# Side-chain swaps in a minibinder against HypA

The target is the bacterial hydrogenase maturation factor HypA, and the binder is a 66-residue minibinder. Every structure and binding effect described here is predicted by computation, not measured.

Target sequence: MHEGSIAQNLLAIALEKAKEYKANTITLIRIKVGEFAGVNQAALEFAFDNFSQGTIAEKASLKIISSPLLGKCRKCDEVFKIKKDNFKCSKCYSLEIDIISGEDLYIEDIEIE

Starting binder: NVENVIDENGRPVRRLNLKQPIFEAAQLFRRAKRDTLQFLLDLAARERDGELQERILDAMRAVAAA

Predicted starting complex, target first:
Amino acid sequence: MHEGSIAQNLLAIALEKAKEYKANTITLIRIKVGEFAGVNQAALEFAFDNFSQGTIAEKASLKIISSPLLGKCRKCDEVFKIKKDNFKCSKCYSLEIDIISGEDLYIEDIEIE
Amino acid sequence: NVENVIDENGRPVRRLNLKQPIFEAAQLFRRAKRDTLQFLLDLAARERDGELQERILDAMRAVAAA
Repeated sequence: MHEGSIAQNLLAIALEKAKEYKANTITLIRIKVGEFAGVNQAALEFAFDNFSQGTIAEKASLKIISSPLLGKCRKCDEVFKIKKDNFKCSKCYSLEIDIISGEDLYIEDIEIE
Repeated sequence: NVENVIDENGRPVRRLNLKQPIFEAAQLFRRAKRDTLQFLLDLAARERDGELQERILDAMRAVAAA
């Protein structure tokens, strides 16, 4: 269960950090998820809500920021979103592309009381 | 590392700027996935056989979808 493991680990990190700063409540957890990280956002939200019950994060908002798969064309320097079915430059249609983002799966920040 | 901010409901909270991978080992594997995609893309860009090029692109789509 991929999303279950993600939810468990993000919660564990958030709780550890909240405890370090002596928080009473976690009100928000903001994560960045790359489009090509293979994460179903609805499944992740469901798993998080399940695991957070009975913790100081049980009422926290989980904010998921999507990070697109970005490429930079080596021929024309265009920065564009790589679509899953099309790896060509959006401007000049070259396959000479540097992949520059889209693999992210990390906690950006959390908000605590 | 820690900011006092006002949330969207007007309430004061502390924001901890973590920038922390959810999985240390999985982050390394995700970088490897990106590197694999980059390698295949470079091969596809150099491939002159249209049928073989399209098979490389199909492999990339499968890797990206995993």

The binder sits on two adjoining surfaces. Its residues 14 to 22 run along the target strand from L105 to I112, pairing backbone to backbone, while binder L16, L18 and I22 reach toward the neighboring target helix. The binder's first helix crosses target F36, I97, I99 and E103, and its second lies against target F87 and L95. This design is the current lead as the steps begin.

## Step 1: R61->K

R61->K, in the second helix, is predicted to be harmless. Lysine still rests against target D85 but drops arginine's hydrogen bond to that backbone, so the bond seems dispensable. With no gain, the current lead stays.

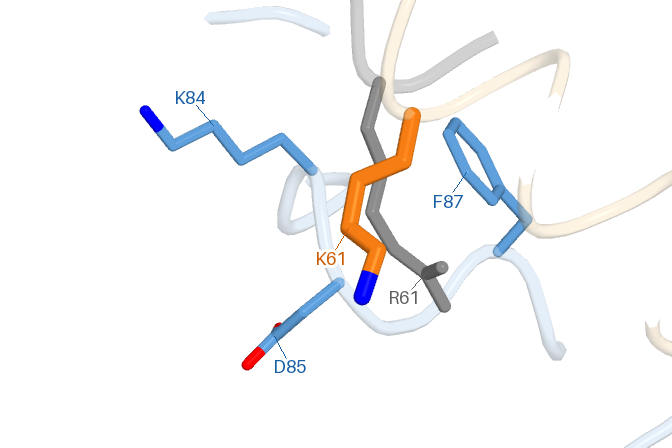
R61->K near target K84, D85 and F87, with the old side chain gray, the new one orange and target residues blue. The close-ups each come from a single predicted structure, whose polar contacts are dashed; the discussion ignores those that don't recur across predictions.

## Step 2: L18->Q

The loop swap L18->Q is computed to be neutral and is not kept. Leucine lies against target K17, I107 and I110, whereas glutamine only grazes K17 and I107, and backbone bonds to target I107 and E108 disappear. The contacts do not explain why this costs so little.

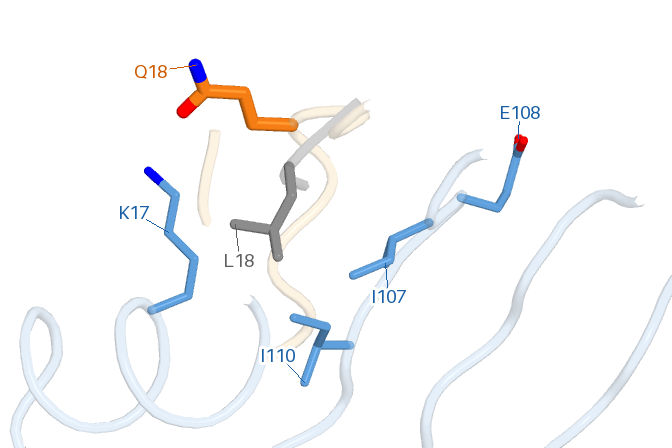
L18->Q among target K17, I107, E108 and I110.

## Step 3: L41->Y

With L41->Y in the first helix, the modelled interaction gets stronger. Leucine touches target I97 and I99. Tyrosine keeps both, extends to target I82, F87 and L95, and hydrogen-bonds to the F87 backbone. The ring probably fills a hydrophobic hollow too deep for leucine, while its hydroxyl finds a polar partner. This variant becomes the current lead.

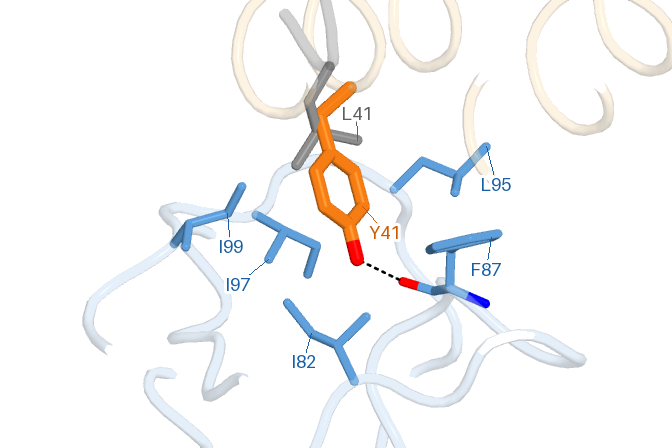
L41->Y with target I82, F87, L95, I97 and I99.

## Step 4: L57->F

L57->F, in the second helix, brings no predicted change. The side chain leaves target L95 for F36, K84 and F87, and contacts shift elsewhere, with binder I22 losing target I107. This looks like an even trade of packing, and leucine stays.

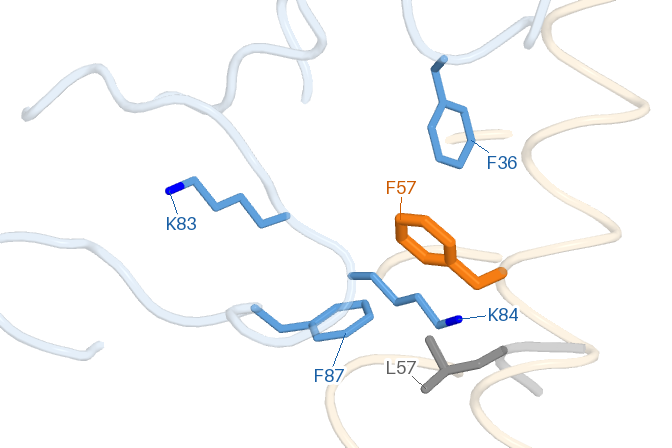
L57->F near target F36, K84 and F87, with the old binder laid onto the new pose.

## Step 5: D7->H

In the first strand, D7->H is predicted to be harmless but is not adopted. Aspartate only brushes target E111 and histidine finds no lasting partner, so little seems to be at stake.

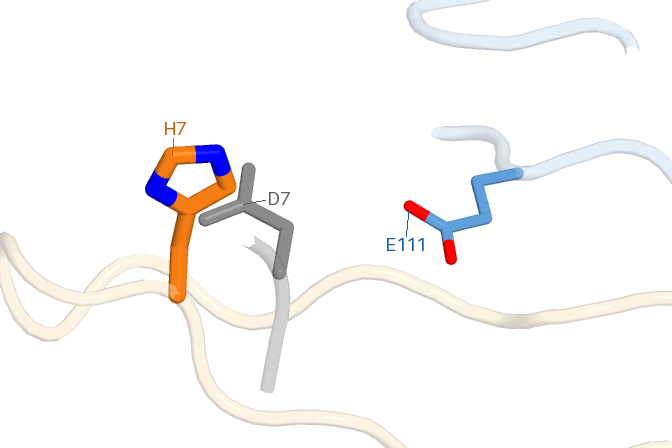
D7->H beside target E111.

## Step 6: F23->S

F23->S, in the loop before the first helix, is a predicted gain. Phenylalanine leans on target S5, I6 and N9, while serine scarcely reaches N9. Its neighbors gain, however: binder P21 meets target Y106, binder I22 reaches target I31, and binder Q27 hydrogen-bonds to the target L105 backbone. Removing the ring may let this segment settle more closely. The current lead now carries S23 and Y41.

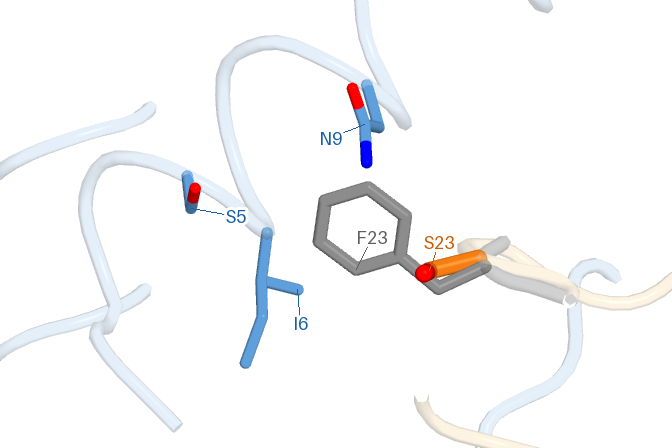
F23->S next to target S5, I6 and N9.

## Step 7: V13->R

The modelled interaction holds level with V13->R in the second strand. Valine's packing on target E111 gives way to a salt bridge, plus a hydrogen bond to target T27. Competition from water may cancel the value of these polar pairings. Valine is retained.

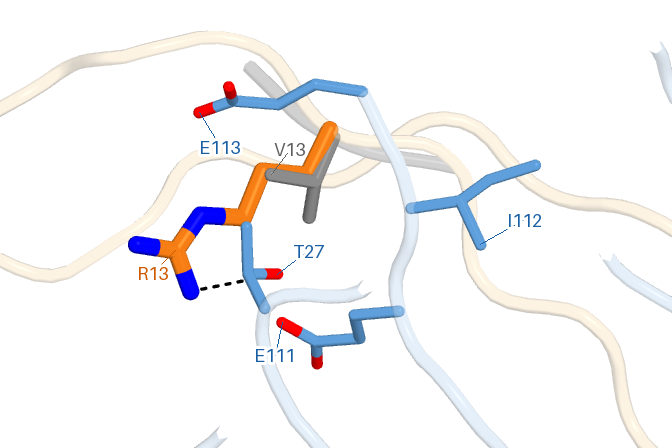
V13->R with target T27, E111, I112 and E113.

## Step 8: R14->Q

R14->Q is computed to be neutral, leaving the current lead unchanged. Glutamine gives up the hydrogen bond to the target Y21 backbone but preserves packing and strand pairing with target I112, which are probably the more useful contacts.

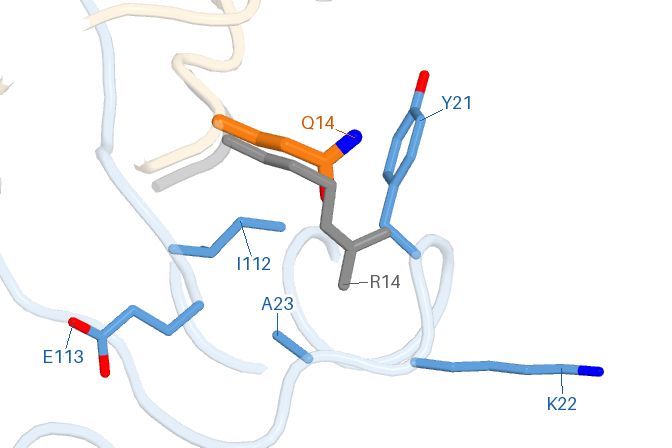
R14->Q near target Y21 and I112.

## Step 9: L18->Y

L18->Y produces a large predicted loss and is discarded. Tyrosine keeps target K17 and hydrogen-bonds to target Y21, but abandons target I107, I110 and the E108 backbone. Binder L16 also loses target I110, and binder I22 loses target I107. Since glutamine sheds contacts here without penalty in an earlier background, the likely trouble is the ring's bulk disturbing its neighbors' packing.

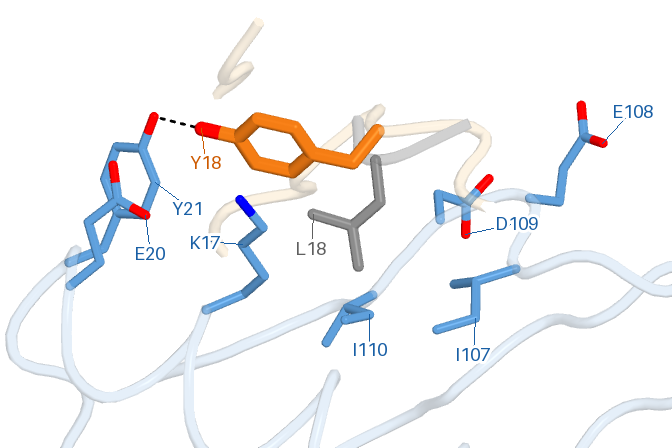
L18->Y among target K17, Y21, I107, E108 and I110.

## Step 10: E8->W

E8->W makes no predicted difference and is not kept. Neither side chain holds a steady target contact from this loop in this comparison, so the added hydrophobic surface apparently goes unused.

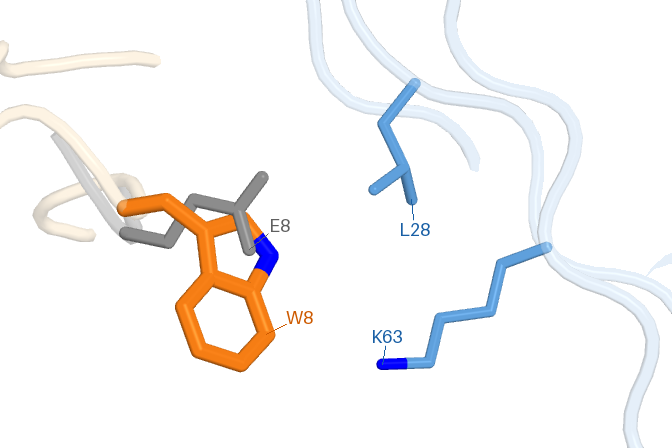
E8->W with target L28 and K63.

## Step 11: K19->F

On the third strand, K19->F is predicted to be harmless. Ring packing replaces the salt bridge to target E108, and the backbone bonds to target I107 and E108 persist. The main chain seems to do the work here, and lysine remains.

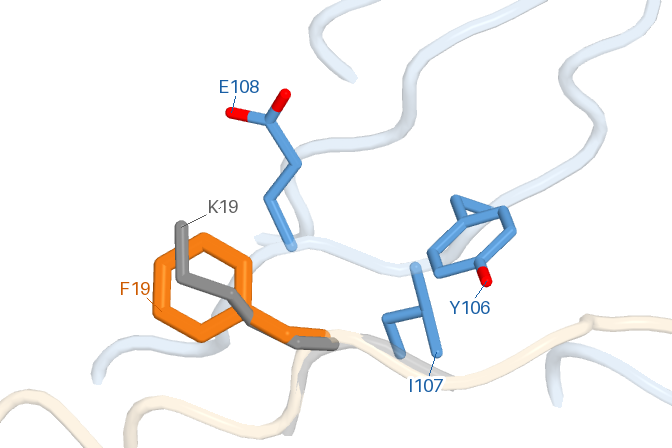
K19->F beside target Y106, I107 and E108.

## Step 12: R11->H

R11->H, in the second strand, leaves the modelled interaction much as it is. Histidine loses only arginine's glancing touch on target E113, which presumably contributes little. The swap is set aside.

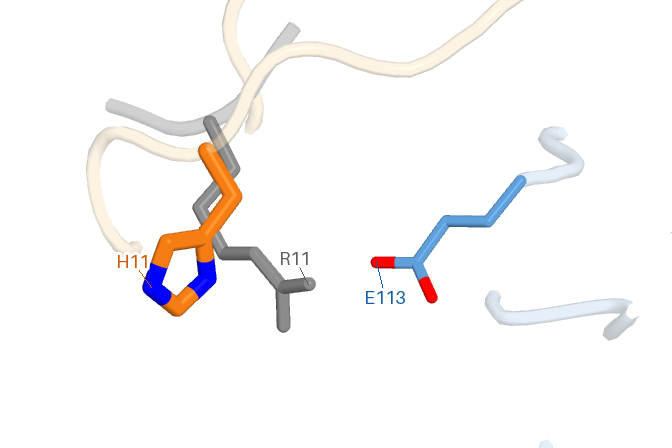
R11->H near target E113.

## Step 13: R11->W

R11->W is computed to be neutral too, so arginine stays. The larger ring finds no stable target contact either, suggesting that this position lies outside the working interface.

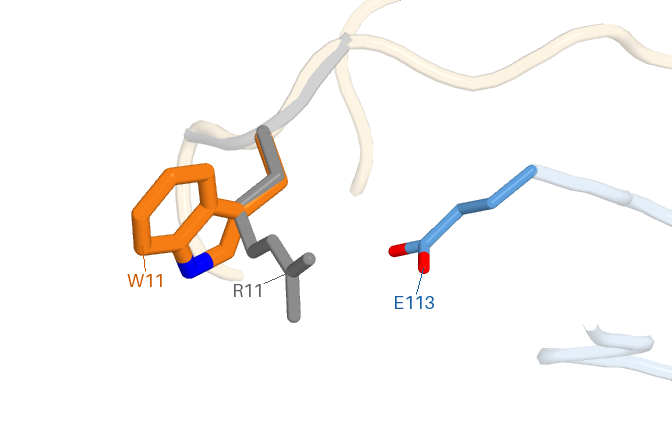
R11->W near target E113.

## Step 14: R30->L

R30->L, in the binder's first helix, is predicted to be helpful. Arginine lies against target A37 and L105. Leucine keeps A37 and trades L105 for target M1, F36 and E103, while binder R34 also gains target F36. A compact nonpolar side chain probably suits this largely hydrophobic patch better than a long charged one. L30 joins the current lead.

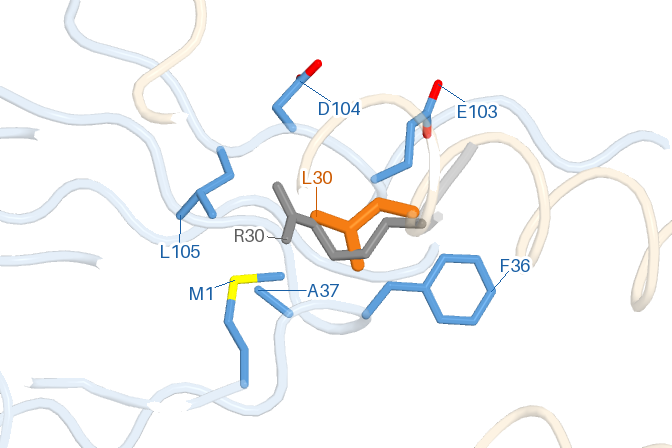
R30->L among target M1, F36, A37, E103 and L105.

## Step 15: K19->Y

K19->Y yields neither a predicted gain nor a loss, and is not carried forward. Like phenylalanine, tyrosine rests on target E108 and preserves the backbone pairing, again suggesting a tolerant position.

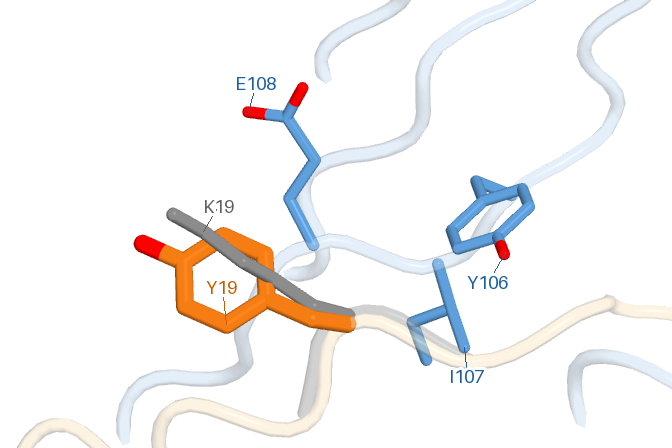
K19->Y beside target Y106, I107 and E108.

## Step 16: D7->N

D7->N is predicted to be harmless. Asparagine skims target E111 just as aspartate does, so any repulsion between the two acids appears minor. The current lead keeps aspartate.

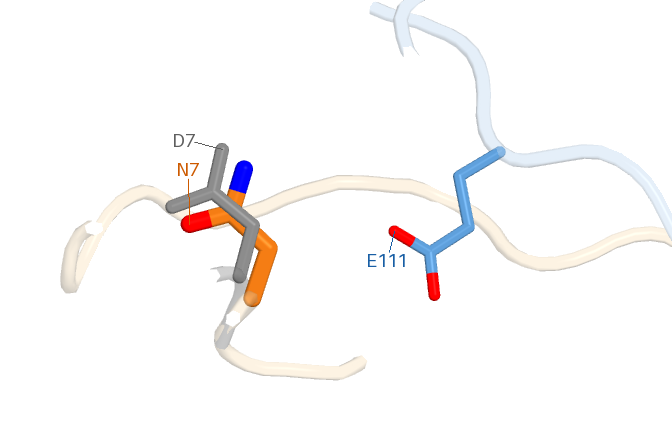
D7->N beside target E111.

## Step 17: L16->A

The modelled interaction is about unchanged by L16->A, in the second strand. Alanine loses target K17, I110 and I112 as packing partners, but still touches target Y21 and pairs with the I110 backbone. Why the lost packing matters so little is not evident from the contacts. Leucine is retained.

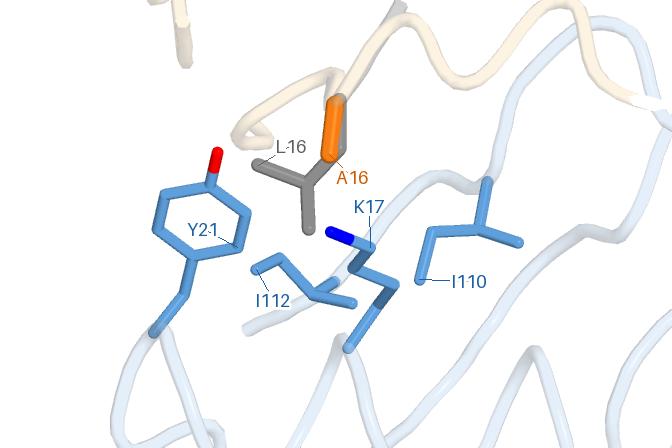
L16->A with target K17, Y21, I110 and I112.

## The final design

The best design comes from step 14 and combines L41->Y, F23->S and R30->L. Its predicted interaction is far stronger than the starting design's, and its interface is modelled with confidence.

Final binder: NVENVIDENGRPVRRLNLKQPISEAAQLFLRAKRDTLQFLYDLAARERDGELQERILDAMRAVAAA

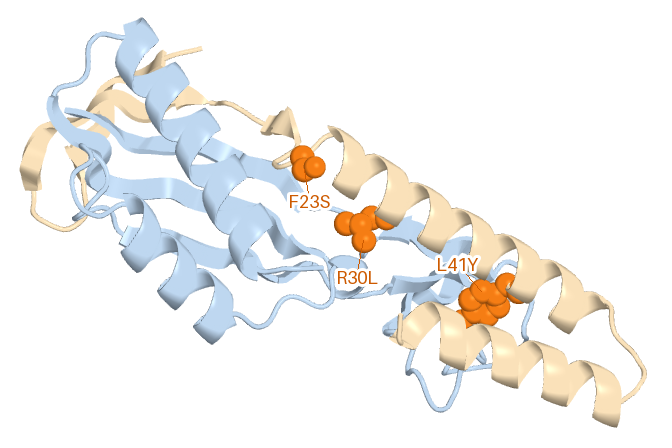
The final complex, with the target pale blue, the binder pale orange and side chains that differ from the start as orange spheres.

## What HypA wants from a binder

The predictions favor a binder that pairs its backbone with the target strand from L105 to I112 and covers the nearby hydrophobic patches with a helix. On that helix, they prefer tyrosine at position 41, reaching target I82, F87 and L95, and leucine at 30, against target M1, F36 and A37. Binder I22, R34 and Q38 also sit well within the modelled interface, though no swap tests them.

Along the paired stretch, the predictions favor restraint in size: serine over phenylalanine at binder position 23, and leucine or glutamine at 18, where tyrosine is the swap to avoid. Binder positions 13, 14, 16 and 19 tolerate the replacements tried, and changing charge or adding rings at the peripheral positions 7, 8 and 11 brings no predicted benefit.